A phenylalanine on a helix of the target, a nickel transporter from Rhodobacterales, lay beneath a cluster of CDR1 and CDR2 side chains from the starting nanobody.

Target sequence: MINWAQLKQLEEDLGPGDTADVISLFLTEVEEAIQELYAIPPDDGPKIAATLHFLKGCASNLGFEAFADNCARGEKQAENGQVADVSVAVVDQIYRGSKLLLLKEFTANLSAEC

Starting binder: EVQLVESGGGLVQPGRSLTLSCAASGFRLIGIISGWYRQAPGKQRELVAAIYEVMQPVIDSVRGRFTISRDNAKNSIYLQMNSLRPEDTALYYCARWSFLDESFGELWYWGQGTQVTVSS

The two are predicted to dock like this:
């Protein structure tokens, strides 16, 4: 979970651009994995499960709980042969919601200068 | 005492490769966000790559050429730089971050850096 008070202190030590660049770099990697997920053939359950496992780890590291829960459920479905129940569009939608909340909070904190 | 020590820089011709190393002491790199910055003369410091658990992204300008990795047994991270270009010339710094947990962490990134010079 991102601690916004600590993020503010980090920005003072690095400058706001450096912190934004690090966050953006990690978000880009998540987005690339989601694009990979779209491209996986629907009969490749092991690769779908592995990609969702990776996305679950990313989501947990970023504190995106809803995204992590969805990836965990999808991973389990793919492992159990229920690949048709995995909706990449829903994975993508939940991620986009989590990203939007993060960016709103990050932008609001940058705007609160003294 | 917490330290990060960079090594492996040098003078190389365009198209060649270098591997930079960063050895950490006083803390463990596992479970911590770490990475590489670079600063060319007269320019602002630029993020190059970061690593956190399974995430190992690099910036667009070095994608396909640079790879970051971590060796937990050696408590070190590495930057593999292939197909080097003159614009990669910079002082490269190792860094760590603590902004994804609730405890107040120290942020610092550098020792003295390691110089990479790409010149024909």
């Amino acid at each position: 979970m991102i601690n916004w008070a600590q993020l503010k202190q980090l920005e003072e030590d690095l400058g706001p651009g450096d912190t934004a660049d690090v966050i953006s770099l990690f978000l880009t990697e998540v987005e690339e994995a989601i694009q990979e997920l779209y491209a996986i053939p629907p009969d490749d359950g092991p690769k779908i499960a592995a990609t969702l496992h990776f996305l679950k780890g990313c989501a947990s590291n970023l504190g995106f709980e809803a995204f992590a829960d969805n990836c965990a459920r999808g991973e389990k479905q793919a492992e159990n042969g229920q690949v048709a129940d995995v909706s990449v569009a829903v994975v993508d939608q939940i991620y986009r919601g989590s990203k939007l909340l993060l960016l709103k909070e990050f932008t609001a904190n940058l705007s609160a200068e003294c | 005492e917490v330290q990060l020590v960079e090594s492996g820089g040098g003078l190389v011709q365009p198209g060649r490769s270098l591997t930079l190393s960063c050895a950490a002491s006083g803390f463990r790199l596992i479970g911590i966000i770490s990475g590489w910055y670079r600063q060319a003369p007269g320019k602002q410091r630029e993020l190059v790559a970061a690593i956190y658990e399974v995430m190992q992204p690099v910036i667009d300008s070095v994608r396909g050429r640079f790879t970051i990795s971590r060796d937990n047994a050696k408590n070190s991270i590495y930057l593999q730089m292939n197909s080097l270009r003159p614009e990669d010339t910079a002082l490269y710094y190792c860094a760590r971050w603590s902004f994804l947990d609730e405890s107040f962490g120290e942020l610092w990134y550098w020792g003295q850096g390691t110089q990479v010079t790409v010149s024909s």

That residue was target F26. Nearby, CDR3 covered target L7, L10 and V22, while framework R45 and R63 formed salt bridges with target D18 and E32. Residues belong to the binder unless marked "target", and numbering is sequential along each chain, following no antibody scheme. All structures and binding changes came from computational prediction, and none was measured.

## Trial 1: P57N/L107I

P57 in CDR2 rested on target L25, F26 and E29, and L107 in CDR3 on target L10 and L14. Once P57N/L107I was introduced, the nanobody became a weaker predicted binder, and the start remained the incumbent. The variant could not be placed reliably. Polar asparagine may have suited the greasy patch poorly, though either mutation could have been responsible.

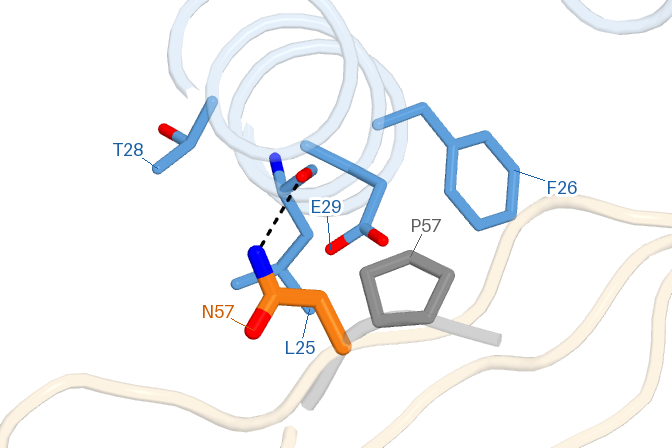
P57N beside target L25, F26 and E29, with the old side chain gray, the new one orange and target residues blue. In every panel, a dashed line is a polar contact in that particular model; some don't hold up in repeat predictions, and the text doesn't count them.

## Trial 2: F104I

F104 in CDR3 lay against target Q6. Were the binder to take on F104I, the prediction ran, binding would improve, and this variant became the incumbent. I104 had no lasting target contact, but F99 gained a backbone-to-backbone hydrogen bond with target N3. Removing the ring perhaps let the loop settle against the target's N-terminal segment.

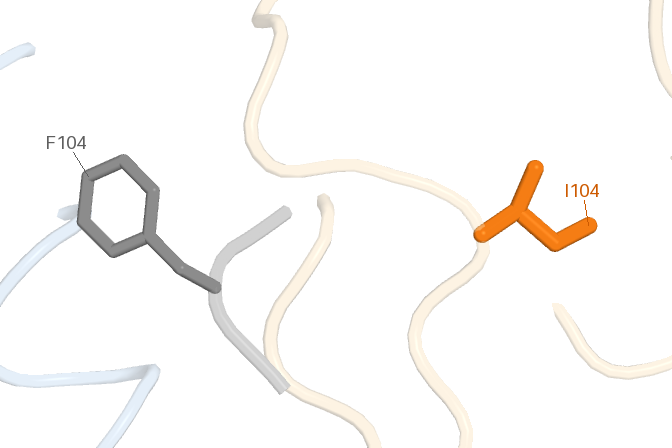
F104I, with the old binder laid onto the new pose and no target residue near enough to draw.

## Trial 3: Y52F/L100F

Y52 in CDR2 hydrogen-bonded to the backbone of target M1 and touched target I2, F26 and N61; L100 in CDR3 also met target I2. For the Y52F/L100F variant, predicted binding strength shrank. F52 kept only target F26 and N61, F100 lay on target Q6, and F99 lost its bond to target N3. Losing the tyrosine hydroxyl plausibly loosened the hold on the target's N-terminus, although L100F may have contributed.

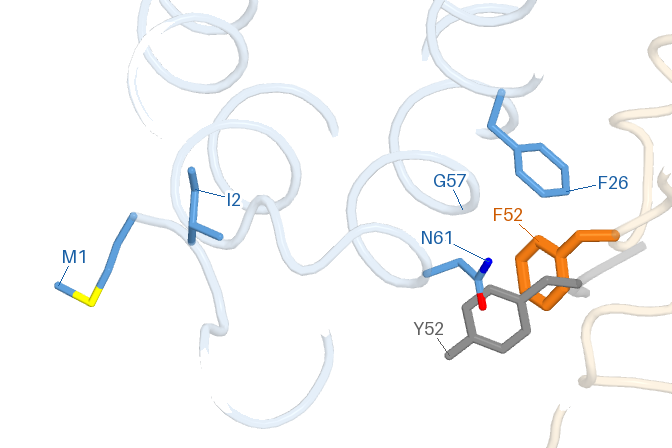
Y52F among target M1, I2, F26 and N61.

## Trial 4: Y52S/D101I

Y52 and the CDR3 residue D101 both hydrogen-bonded to the backbone of target M1, D101 through its own backbone. Predicted affinity for Y52S/D101I was flagged sharply down. No dependable pose emerged. Serine was probably too short to span the tyrosine's contacts, and isoleucine may have disturbed the loop.

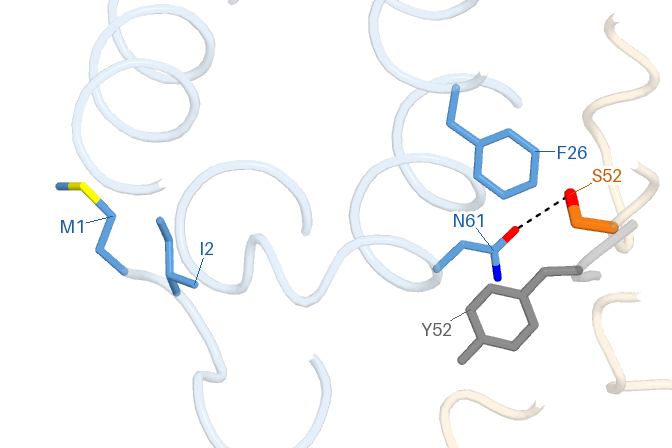
Y52S with target M1, I2, F26 and N61.

## Trial 5: Y52W/D101S

The same two partners of target M1 were changed to tryptophan and serine. Once Y52W/D101S was in place, modelled binding became far weaker, and the complex was too uncertain to read. A larger ring with a differently placed hydrogen-bond donor may not have fitted the tyrosine's space, but its effect was not separated from that of D101S.

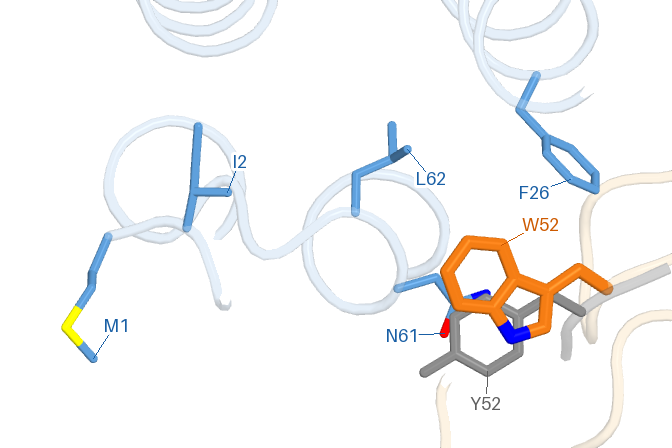
Y52W with target M1, I2, F26, N61 and L62.

## Trial 6: F99Y/E106A

In CDR3, F99 touched target Q6, L7 and L10 and bonded to the backbone of target N3, while E106 had no stable partner. Taking on F99Y/E106A brought an improvement in predicted binding, and both mutations were carried forward.

Y99 kept only target Q6, and L100 left target I2. However, W97 reached target L7, and Y52 added packing on target M1 and a hydrogen bond to the backbone of target I2. The benefit may have come from this rearrangement or from shedding a charge near an acidic target surface; neither mutation was tested alone.

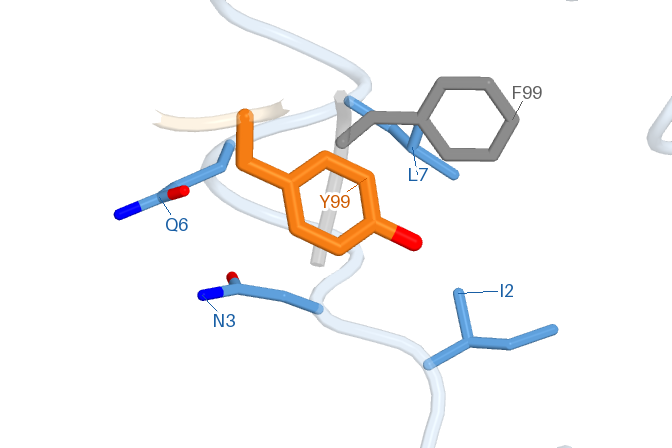
F99Y near target I2, N3, Q6 and L7, with the old binder laid onto the new pose.

## Trial 7: W97I/S98V

At the start of CDR3, W97 sat against target L7 and V22, and S98 grazed target L10. For the W97I/S98V variant, computed binding strength grew, making it the incumbent.

I97 met target L7 and L10, whereas V98 held no consistent contact. Further along the loop, A106 gained target Q6 and L10, and W108 also gained target L10. Together, the two β-branched residues may have reshaped CDR3 and made room for it to close around that leucine.

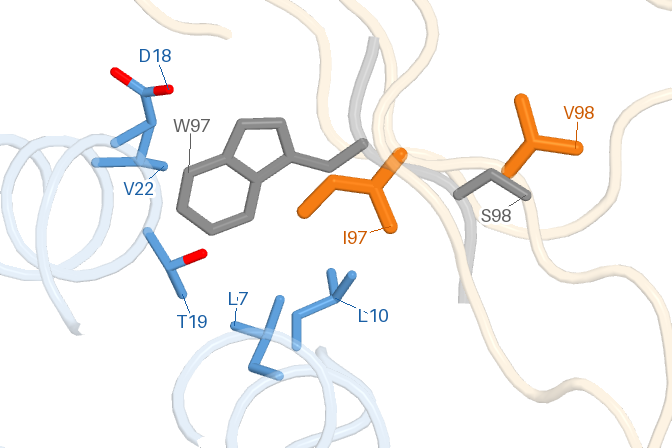
W97I/S98V with target L7, L10, D18, T19 and V22.

## Trial 8: E53G/L107A

E53 in CDR2 leaned on target N61, and L107 by now only brushed target L10. The flag on predicted affinity for E53G/L107A was down by a wide margin. G53 scarcely reached target N61, A107 still brushed target L10, and A106 lost that leucine. These modest contact changes did not explain so large a drop, though glycine may have made CDR2 too flexible.

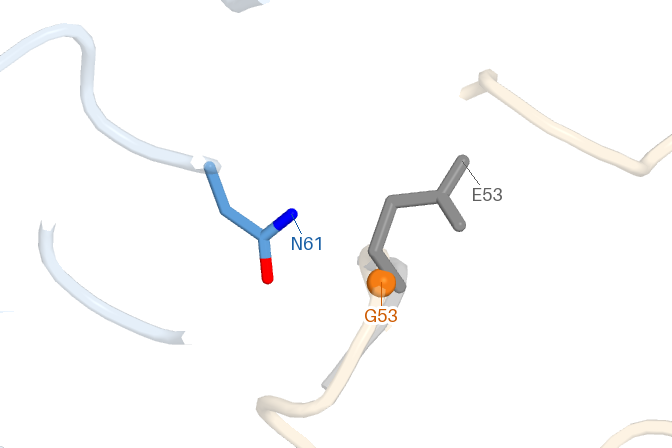
E53G beside target N61.

## Trial 9: Y52L/Y99S

Y52 held the backbones of target M1 and I2 through hydrogen bonds, and Y99 rested on target Q6. Once Y52L/Y99S was introduced, the nanobody became a much weaker binder in the prediction. L52 retained target F26 and N61 but lost target M1 and I2, while S99 made a backbone hydrogen bond with target Q6. Among other shifts, I33 left target L7 and W110 left target D18. As with F52, hydrophobic packing seemed an incomplete substitute for tyrosine, with Y99S a possible second cause.

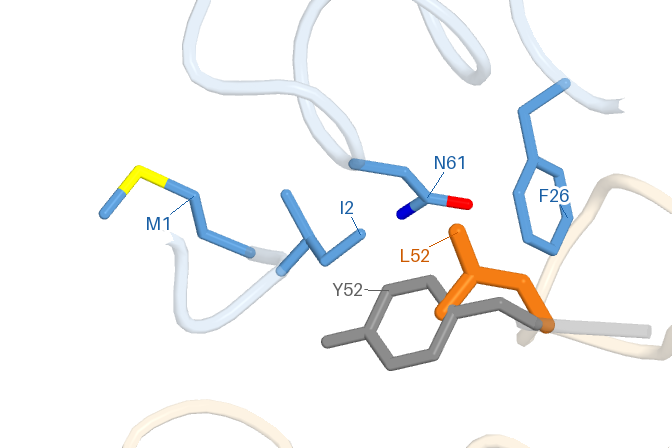
Y52L among target M1, I2, F26 and N61.

## Trial 10: M55N/I97V

M55 in CDR2 nestled among target F26, C58, N61 and L62, and I97 touched target L7 and L10. Were the binder to adopt M55N/I97V, the expected result would be a large loss of binding. No trustworthy placement was found. A short amide was probably a poor filler for the mostly nonpolar methionine site, and valine offered the target leucines less surface.

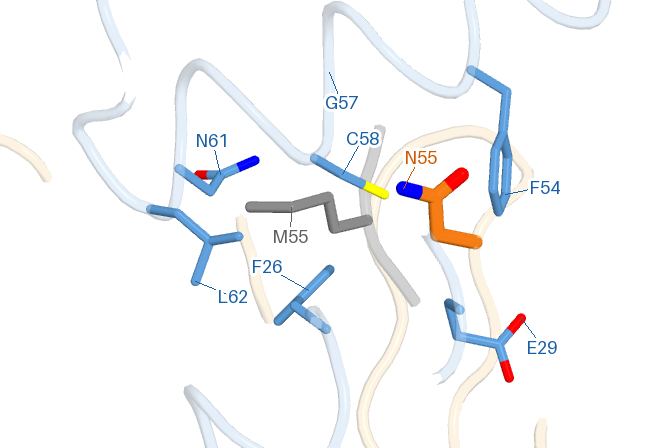
M55N with target F26, C58, N61 and L62.

## Trial 11: Y52F/I59L

Y52 bridged the target's N-terminus and target F26 and N61, while I59 in CDR2 lay on target L25. For the Y52F/I59L variant, predicted binding strength fell steeply, leaving no reliable contacts to inspect. The missing hydroxyl was again a suspect. The drop exceeded that in trial 3, but both the partner mutation and the incumbent differed.

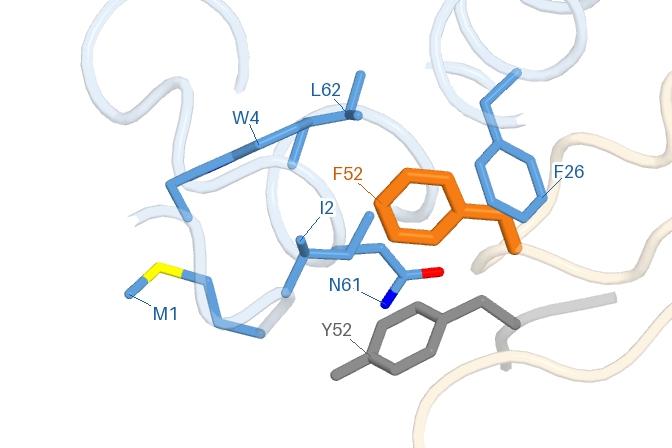
Y52F near target M1, I2, F26 and N61, with the variant laid onto the earlier design's pose.

## Trial 12: E53L/A106E

E53 contacted target N61, and A106 sat against target Q6 and L10. Modelled affinity for E53L/A106E was flagged far lower, and the binding geometry was unresolved. Earlier designs had accommodated E106, but with this position now close to a target leucine, a long charged side chain may no longer have fitted. E53L could equally have been at fault.

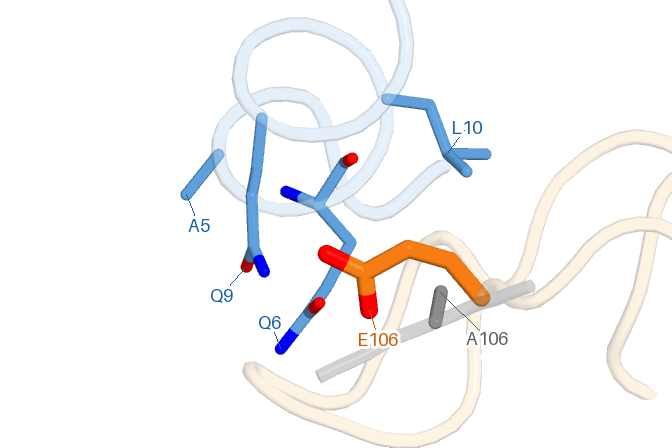
A106E near target Q6, Q9 and L10, overlaid on the earlier design's pose.

## Trial 13: P57L

P57 still lay over target L25, F26 and E29. Once P57L alone was introduced, predicted binding became far weaker, with no convincing pose. Since leucine is also nonpolar, the result suggested that proline's compact shape or its restraint on the backbone mattered here.

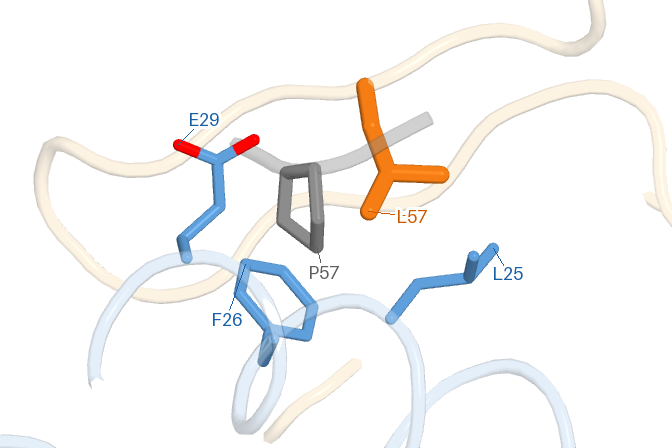
P57L beside target L25, F26 and E29.

## Trial 14: V54R/W108D

V54 in CDR2 touched target G57 and C58 and made a backbone hydrogen bond with target N61. W108 spread across target L10, L14, D18 and V22 and hydrogen-bonded to target T19. Taking on V54R/W108D resulted in a heavy loss of computed binding. Docking was uncertain, but arginine may have crowded a close fit, and aspartate would have swapped a broad ring for a like charge near target D18.

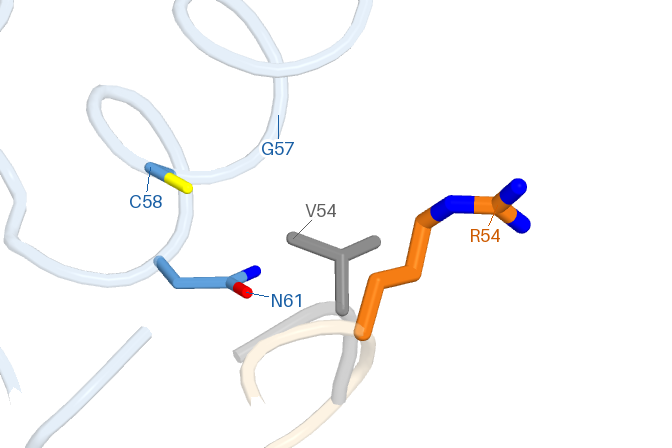
V54R near target G57, C58 and N61, overlaid on the earlier design's pose.

## Trial 15: M55I

M55 reached between target F26, C58, N61 and L62. For the M55I variant, expected binding strength shrank greatly, and no pose could be trusted. Isoleucine preserved hydrophobicity and roughly the volume, so this site probably called for methionine's flexible, unbranched reach, which asparagine had also lacked.

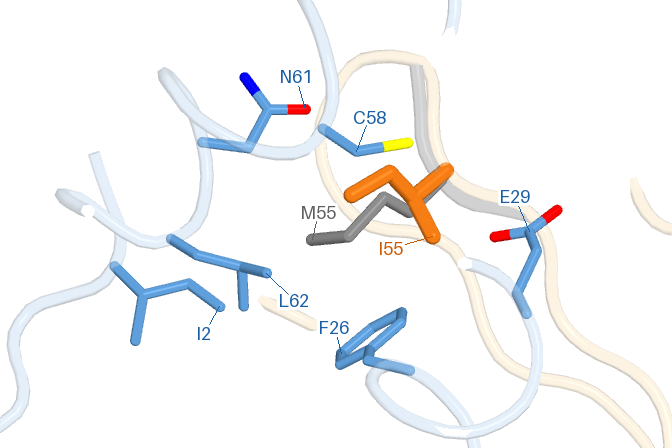
M55I among target F26, C58, N61 and L62, overlaid on the earlier design's pose.

## Trial 16: P57N/W108A

P57 sat on the helix bearing target F26, and W108 covered the patch around target L10 and V22. The predicted affinity flag for P57N/W108A pointed steeply down, without a well-defined complex. Losing both proline and indole plausibly weakened the CDR2 and CDR3 footholds at once.

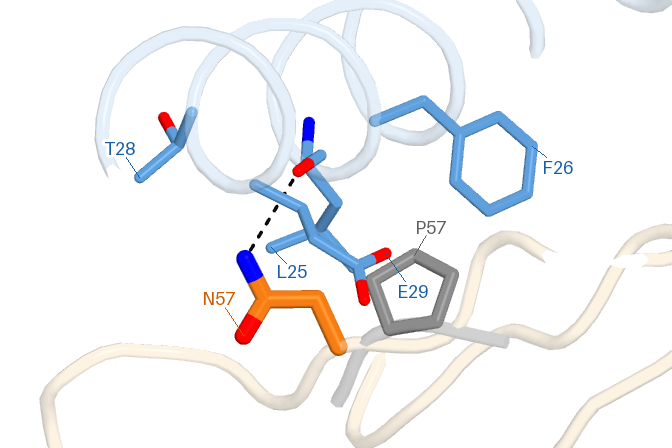
P57N with target L25, F26, T28 and E29.

## Trial 17: A50R

The methyl group of A50 in CDR2 met target F26. Were the binder to carry A50R, the predicted result would be a severe loss of binding. The variant found no credible placement, most likely because a long, charged side chain had little room against the aromatic ring.

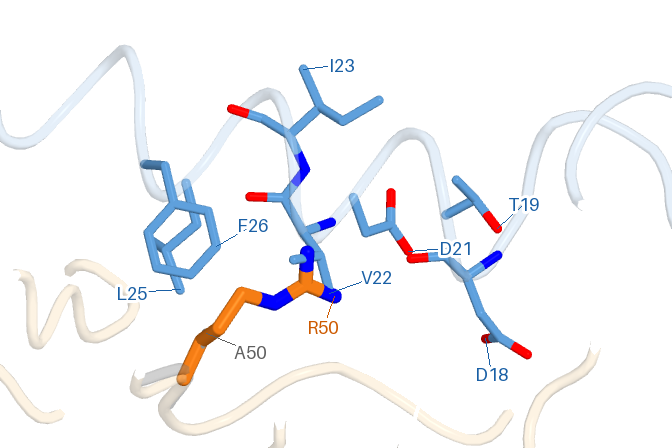
A50R near target V22, L25 and F26, overlaid on the earlier design's pose.

## The resulting design

The best design was the incumbent from trial 7, which carried W97I/S98V/F99Y/F104I/E106A. Its interface was confidently modelled, and its predicted binding was far better than that of the start.

Final binder: EVQLVESGGGLVQPGRSLTLSCAASGFRLIGIISGWYRQAPGKQRELVAAIYEVMQPVIDSVRGRFTISRDNAKNSIYLQMNSLRPEDTALYYCARIVYLDESIGALWYWGQGTQVTVSS

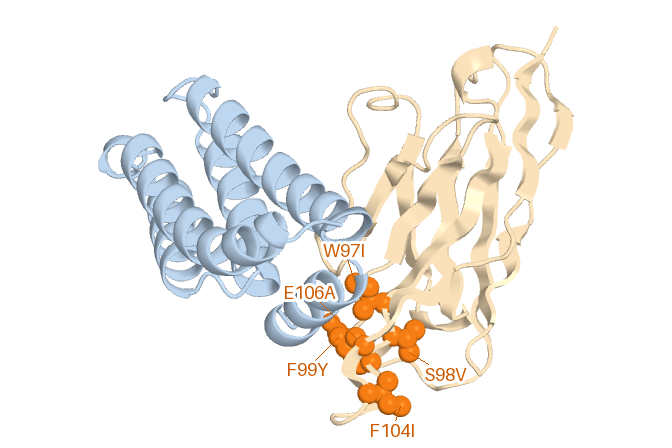
The whole final complex, with the target pale blue, the binder pale orange and side chains that differ from the start as orange spheres.

## What the predictions favored

Around target F26, the predictions favored a closely fitted CDR2: a small residue at 50, methionine at 55 and proline at 57. Single mutations supported each, and even nonpolar replacements fared badly at 55 and 57. Tyrosine appeared preferred at 52, where it combined ring packing with hydrogen bonds to the target's N-terminal backbone. That evidence came only from paired mutations, as did the case for keeping E53, V54 and I59.

Around target L7 and L10, the favored CDR3 combined aliphatic I97, small A106 and the broad ring of W108, with Y99 on target Q6. Isoleucine outranked phenylalanine at 104, apparently by an indirect route. The salt bridges of R45 and R63 persisted but were never tested.

The predictions argued against bulk or charge next to target F26, short polar residues on the hydrophobic patches, and removal of the Y52 hydroxyl or the W108 ring. They favored preserving CDR2 while adjusting how CDR3 lay against the target.